Student: The surface this nanobody covers is a run of strands with a loop and neighboring helices, on an ArnR1-like winged helix-turn-helix domain-containing protein from a Candidatus Bathyarchaeota archaeon.

The target sequence is MVDGLAGKRRGRIEIMMDILDRASKGMNKTDIGYGANLNLNMVNGYLPLLMKRGLIVRVDGETGDIFRITQKGRKVLKNYREIEKIT

The starting nanobody is QVQLVETGGGLVQAGGSLRLSCVASGGTSSIASMGWFRQAPGKERDFVAGIIIIDGSPYYQDSVKGRFTISRDNAKNTVYLQMNSLKPEDTAVYYCKARANDIDVFAKPKDVWGRGTLVTVSS

Folding the sequences together gives this model.
Amino acid sequence: MVDGLAGKRRGRIEIMMDILDRASKGMNKTDIGYGANLNLNMVNGYLPLLMKRGLIVRVDGETGDIFRITQKGRKVLKNYREIEKIT
Amino acid sequence: QVQLVETGGGLVQAGGSLRLSCVASGGTSSIASMGWFRQAPGKERDFVAGIIIIDGSPYYQDSVKGRFTISRDNAKNTVYLQMNSLKPEDTAVYYCKARANDIDVFAKPKDVWGRGTLVTVSS
């Protein structure tokens, strides 16, 4: 496996959209990290940014805190996917 | 500090309906989400339904989807749980919970609980 070679890195916006996609069903911080292939430092950097923009919120889940996408976040994710289709 | 008062519990026949209300007072502009939990005798307190306050987005435990509806009246700082097609296994004390709006993911969320309202569903 040739991890880390050129052309395999996600841009900042792609990472944010991957987090929003995981938050669509509600996920805790750990599962977001695993699901979006992010280390703890990256998760801790992106979650506050997304929360500040009103795209996700921290709410109750069955077993602790989860992060859920807002309606604003759903619109952002939908628009990103539409732009991706035409580019 | 936020205070929560639940009402609307009672005795109902299976297949019937109840509407629970949770009125929030004191510092309510800082609430990010509200929700309902329930505790049946001898069981742990389980999540039932929640609502994101800023946009009204609801979310549900799978076992109540299609039967229960959570909603909010922003003007009254009140959250409702409409419970339809009630089953005996829905019998529990229902608790309202509110969570403060805090964008600091490193701080502990501040949660407030109501005192609960008993729902009994008889066969």

Tutor: Every structure here is modeled, and every outcome is a prediction from the modeled interface, not a measurement. Numbering runs sequentially along each chain, without an antibody scheme. The binder's CDR2 lies against target Val57, Arg68 and Gln71, framework residues meet Asp60 and Glu62, and CDR3 reaches from the Arg58 strand to the helix bearing Asn44 and Lys52. Each variant is made from, and compared with, the best design so far, the incumbent.

Student: What does tyrosine in place of the binder's Arg99, in CDR3, do?

Tutor: It is expected to hurt binding. Arginine forms salt bridges with target Asp60 and Asp65 and hydrogen-bonds to the Val59 backbone. Tyrosine rests against these residues and hydrogen-bonds to Asp65, but it is uncharged, which probably costs it here.

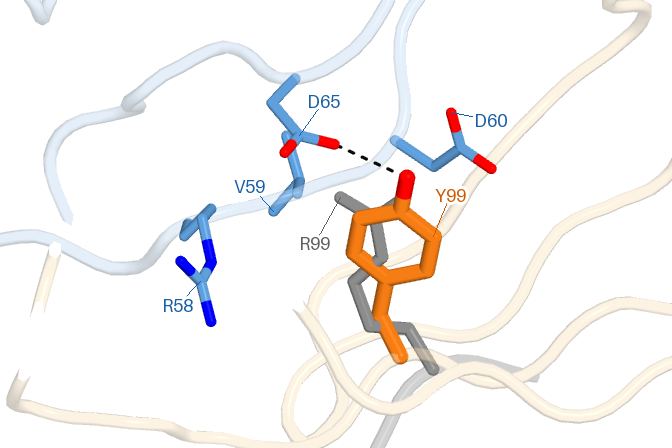
Tyrosine in place of Arg99 near target Val59, Asp60 and Asp65, with the old side chain gray, the new one orange and target residues blue. Throughout, dashed lines are the polar contacts of just the one model drawn; the text counts only contacts that most of the models share.

Student: How about lysine in place of Ser33, in CDR1, with phenylalanine in place of Tyr59, in CDR2?

Tutor: The calculation strongly disfavors the pair, and no reliable complex emerges. Ser33 sits against target Val59, and Tyr59 against Val59 and Arg68. Lysine may be too long, or the tyrosine hydroxyl may matter; the effects cannot be separated.

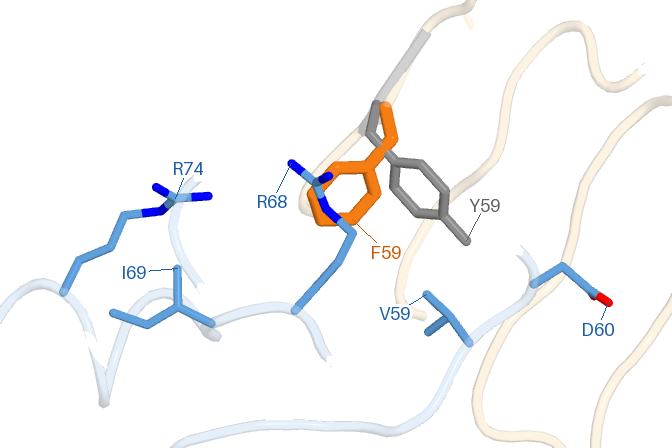
Phenylalanine in place of Tyr59, overlaid on the earlier pose near target Val59, Asp60 and Arg68.

Student: And glutamate in place of Lys108, in CDR3?

Tutor: Predicted binding is essentially unchanged. Either side chain only grazes target Arg58, which may be why reversing the charge matters little. Binder Asp102 gains a salt bridge with Arg58, while Ser33 loses touch with Val59. The incumbent stays.

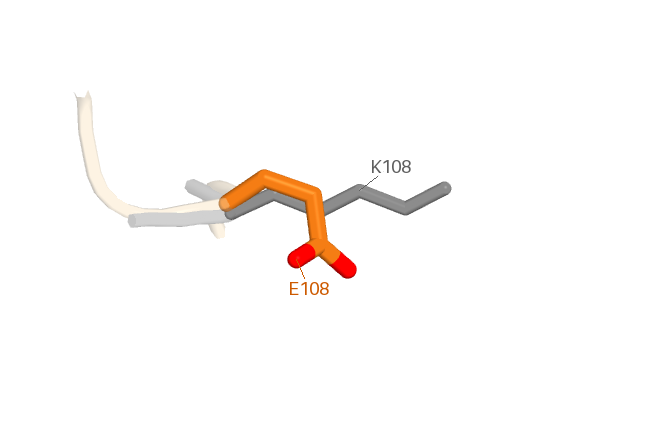
Glutamate in place of Lys108, with no target residue near enough to draw.

Student: What about arginine in place of Ser33 and asparagine in place of Asp55, in CDR2?

Tutor: This variant is far less likely to bind, by the model, which cannot place it with confidence. In the incumbent, Asp55 touches target Thr70 and Gln71 and hydrogen-bonds to the Gln71 backbone. Again a long, positive side chain replaces the serine beside Val59, so crowding is plausible, though losing the aspartate's charge could also contribute.

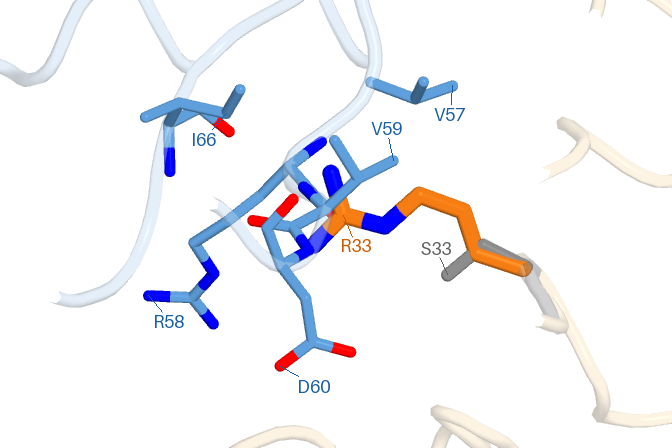
Arginine in place of Ser33, overlaid on the earlier pose near target Arg58, Val59 and Asp60.

Student: Suppose we put glutamate in place of Ile52, serine in place of Arg99 and leucine in place of Phe106?

Tutor: That is predicted to impair binding severely, leaving no trustworthy arrangement. Ile52, in CDR2, lies against target Val57, a greasy neighbor for a charged glutamate. Serine cannot make Arg99's salt bridges, and leucine replaces the CDR3 ring touching target Asn44. Any of these could contribute.

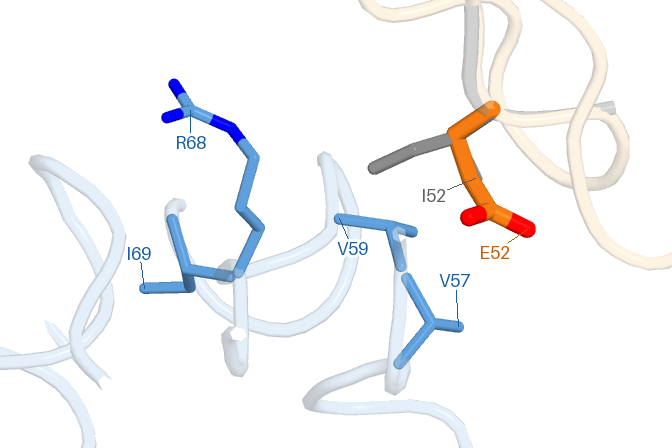
Glutamate in place of Ile52, overlaid on the earlier pose near target Val57, Val59 and Arg68.

Student: What does glutamine in place of Asn101, in CDR3, do?

Tutor: It is expected to enhance affinity, and this variant becomes the incumbent. Neither residue keeps a lasting contact with the target. Binder Asp102 gains a salt bridge with target Arg58, perhaps through a shift in the loop, but that bridge also appears with Glu108 without benefit, so the contacts don't fully explain the gain.

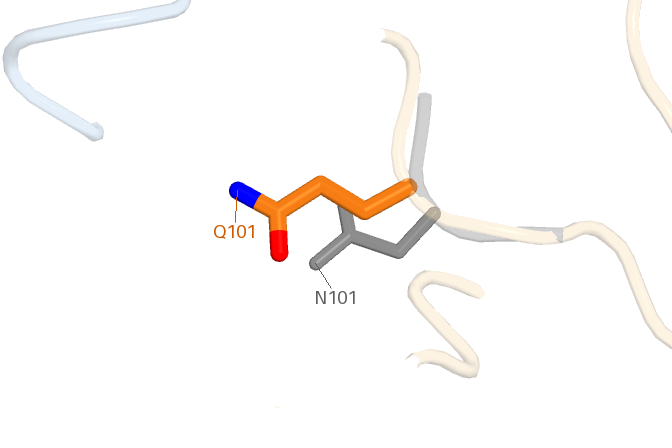
Glutamine in place of Asn101, with no target residue near enough to draw.

Student: And methionine in place of Asp55, with arginine in place of Pro109, in CDR3?

Tutor: Expected affinity falls sharply, and the model finds no dependable docking. Methionine lacks the carboxylate suited to the target's Gln71 backbone. Pro109 rests on target Arg58, where another arginine would bring like charges together and could loosen the loop. Either may be responsible.

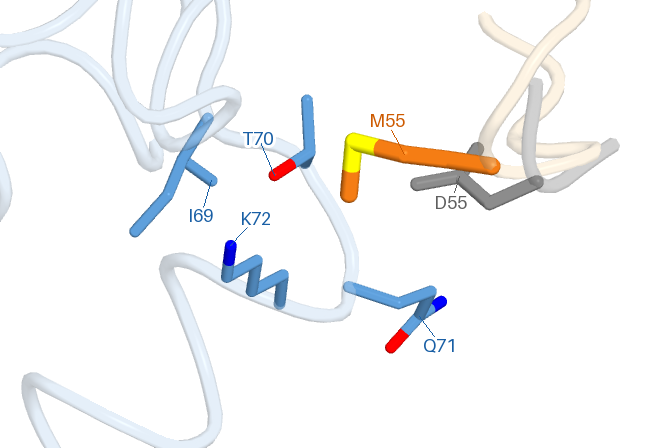
Methionine in place of Asp55, overlaid on the earlier pose near target Thr70, Gln71 and Lys72.

Student: What about asparagine in place of Phe106 and proline in place of Lys108?

Tutor: The calculation favors this pair, so both mutations are carried forward. Phenylalanine leans on target Asn44, whereas asparagine hydrogen-bonds to target Lys29. Proline, like lysine, only brushes Arg58, and binder Val105 loses contact with Pro48. An amide may suit this polar patch and proline may stiffen CDR3, but neither is tested alone.

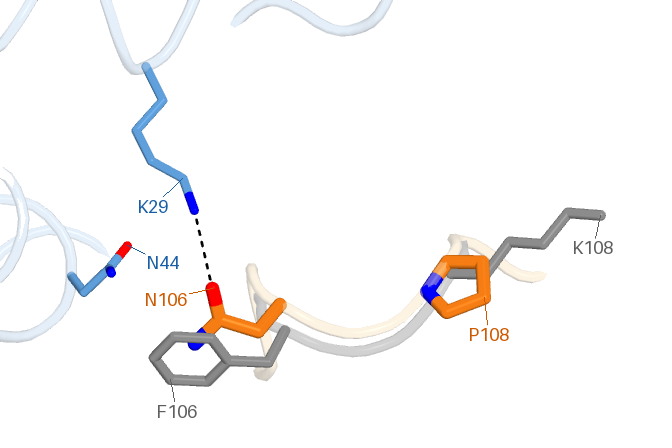
Asparagine in place of Phe106 and proline in place of Lys108, with target Lys29 and Asn44.

Student: How about leucine in place of Ile54, tyrosine in place of Asp102 and phenylalanine in place of Ile103?

Tutor: Together they are expected to hurt binding badly. Position 54, in CDR2, has no persistent target contact either way. In CDR3, Phe103 reaches target Met51 as well as Lys52, but Tyr102 gives up the Arg58 salt bridge. Binder Val105 regains Pro48 while losing Met51 and its backbone hydrogen bond to Arg58. Adjacent new rings may displace the loop, though no single cause is isolated.

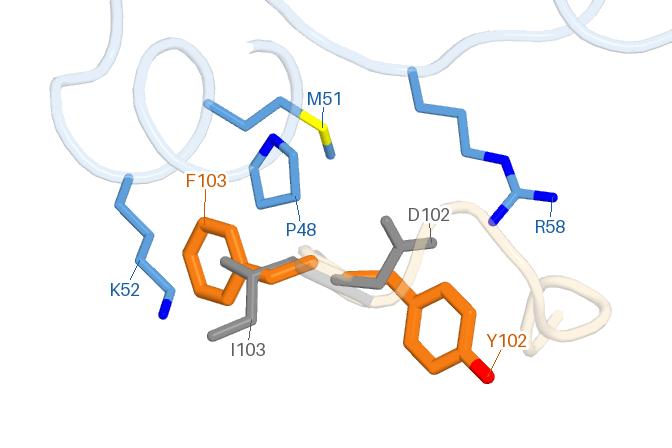
Phenylalanine in place of Ile103 and tyrosine in place of Asp102, near target Met51, Lys52 and Arg58.

Student: And leucine in place of Arg99?

Tutor: That mutation is predicted to impair binding. Leucine touches target Arg58 and Val59 and removes a positive charge near Arg58, but forfeits the Asp60 and Asp65 salt bridges and the Val59 backbone hydrogen bond. Binder Asp102 also loses its bridge, and the framework's Gln61 and Asp62 leave target Glu62. In this setting, the losses apparently outweigh new contacts at target Val57, Lys29 and Asn44.

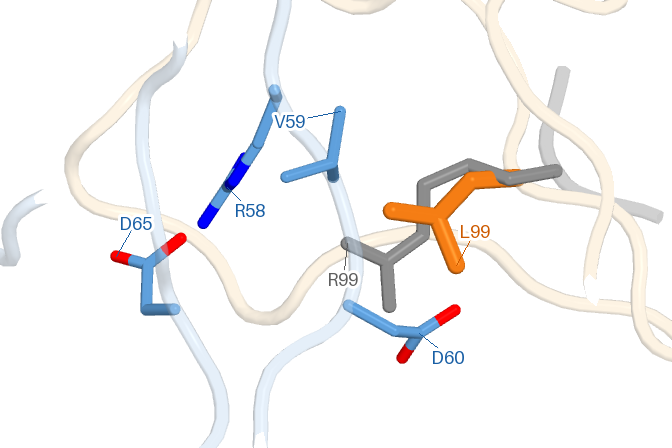
Leucine in place of Arg99, near target Arg58, Val59, Asp60 and Asp65.

Student: What about threonine in place of Asp102 with tyrosine in place of Ile103?

Tutor: The model finds it about as likely to bind as the incumbent, which stays. Threonine drops the bridge to target Arg58, and some Glu62 contacts go, while tyrosine spans Met51 and Lys52. Gains and losses may cancel, and the Asp102 bridge seems dispensable.

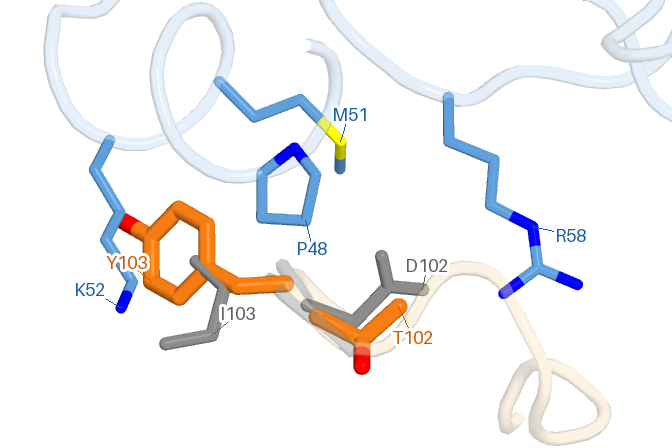
Tyrosine in place of Ile103 and threonine in place of Asp102, near target Met51, Lys52 and Arg58.

Student: And tyrosine in place of Ile103 alone?

Tutor: It is expected neither to help nor to hurt. The ring adds target Met51 to the Lys52 contact, and binder Val105 regains Pro48. The helix evidently has room for tyrosine, but the extra contact brings no clear gain, so the incumbent stands.

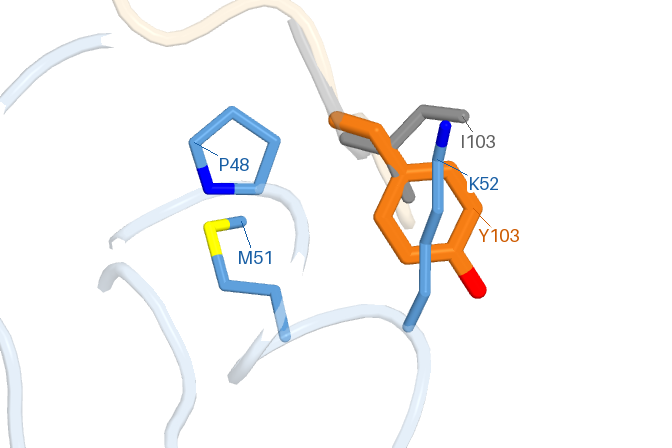
Tyrosine in place of Ile103, near target Pro48, Met51 and Lys52.

Student: What does serine in place of Ala107, in CDR3, do?

Tutor: Expected affinity holds level, and alanine stays. Both residues hydrogen-bond to target Arg58 through their backbone, which probably explains why a small side-chain change matters little. Binder Asp62 loses its hydrogen bond to target Glu62 without evident cost.

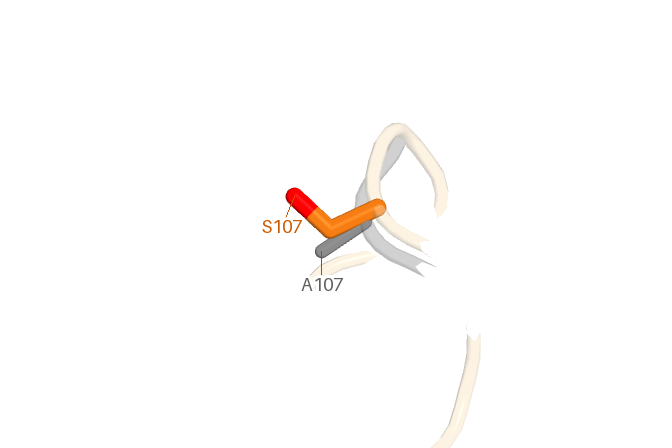
Serine in place of Ala107, with no target residue near enough to draw.

Student: How about histidine in place of Arg99?

Tutor: It is heavily disfavored by the calculation, with no credible bound structure. Histidine is shorter and mostly neutral, so it probably cannot reproduce arginine's pairing with target Asp60 and Asp65. Why it fares worse than tyrosine or leucine is unclear.

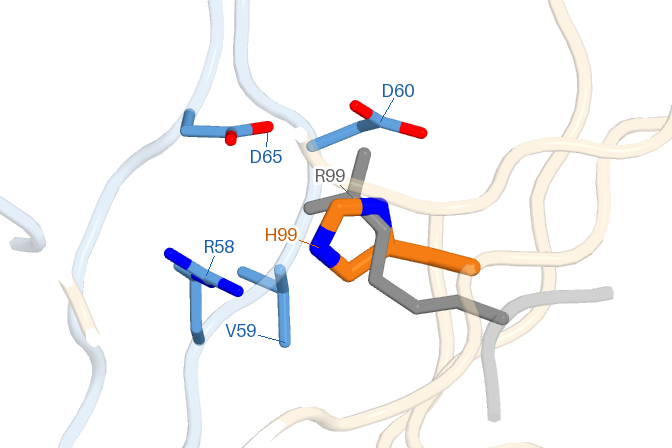
Histidine in place of Arg99, near target Arg58, Val59, Asp60 and Asp65.

Student: And threonine in place of Ser57, in CDR2?

Tutor: This is expected to reduce affinity. Threonine hydrogen-bonds to target Gln71, which serine only skims in the incumbent. However, binder Ser33 loses Val59, and Tyr59 loses its hydrogen bond to the Asp60 backbone. The branched side chain may nudge the binder off the strand.

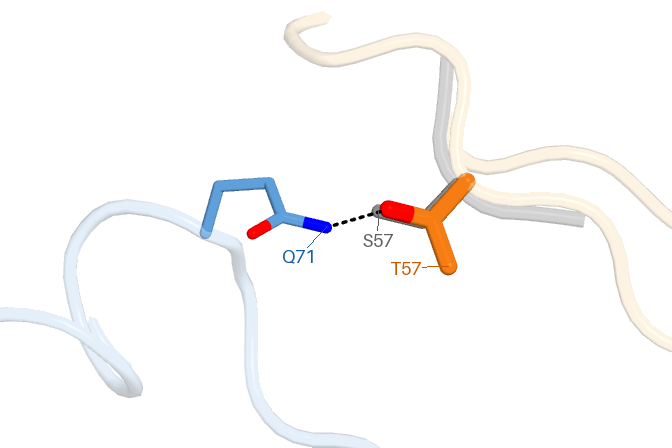
Threonine in place of Ser57, beside target Gln71.

Student: What about alanine in place of Pro58, in CDR2, with leucine in place of Arg99 and tyrosine in place of Ile103?

Tutor: The combination is predicted to improve binding and becomes the incumbent. Binder position 58 has no stable target contact before or after. Leu99 trades salt bridges for close contact with target Val59 and Asp60, and Tyr103 covers Met51 and Lys52. Binder Ser33 gains a hydrogen bond to the Arg58 backbone, Ile52 meets Val57, and Val105's backbone bonds to Lys29, while the Asp102 bridge and some Glu62 contacts go. Alone, Leu99 is disfavored and Tyr103 neutral. Alanine may let the binder settle differently, but it is never tested alone, so the credit belongs to the combination.

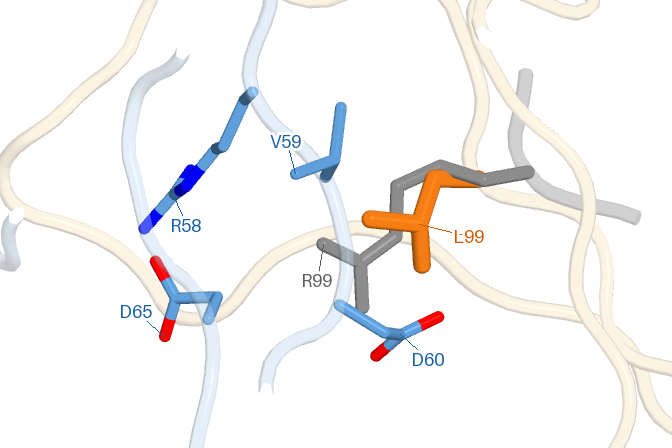
Leucine in place of Arg99 within the combined variant, near target Arg58, Val59, Asp60 and Asp65.

Student: Which design is best overall?

Tutor: That last one, carrying Ala58, Leu99, Gln101, Tyr103, Asn106 and Pro108. It has a confidently modeled interface and is predicted to bind far better than the start.

Its sequence is QVQLVETGGGLVQAGGSLRLSCVASGGTSSIASMGWFRQAPGKERDFVAGIIIIDGSAYYQDSVKGRFTISRDNAKNTVYLQMNSLKPEDTAVYYCKALAQDYDVNAPPKDVWGRGTLVTVSS

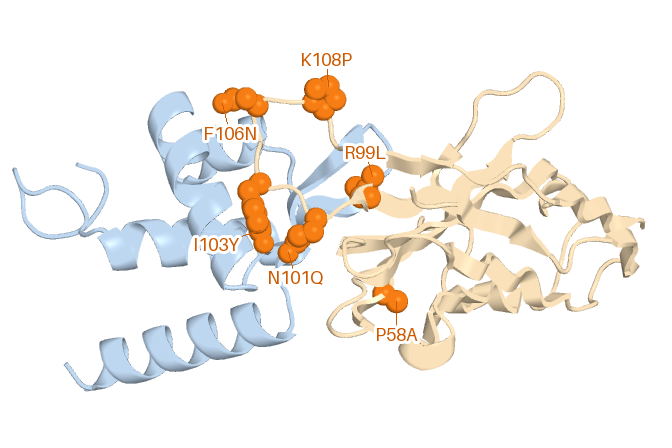
The final complex, with the target pale blue, the binder pale orange and side chains that differ from the start as orange spheres.

Student: So what does this target want from a binder?

Tutor: The predictions favor a close fit along its Val57 to Asp60 strand. The binder supplies small Ser33, hydrophobic Ile52, aromatic Tyr59, Phe37 and Phe47, and positive Lys97 for target Asp60. The backbones of binder Asp104 and Ala107 bond to target Arg58, with Pro109 alongside, and Asp55 holds the Gln71 backbone. On the helical side, the favored design offers nonpolar Val105, a tolerated ring at 103, and an amide at 106 for target Lys29 and Asn44. Position 99 prefers arginine among single mutations, with leucine favored only alongside Ala58 and Tyr103.

The predictions argue against histidine or tyrosine at binder position 99 and threonine at 57. Less certainly, since these come only in combinations, they warn against long positive side chains at 33 or 109, charge at 52, replacing Asp55, and paired rings at 102 and 103.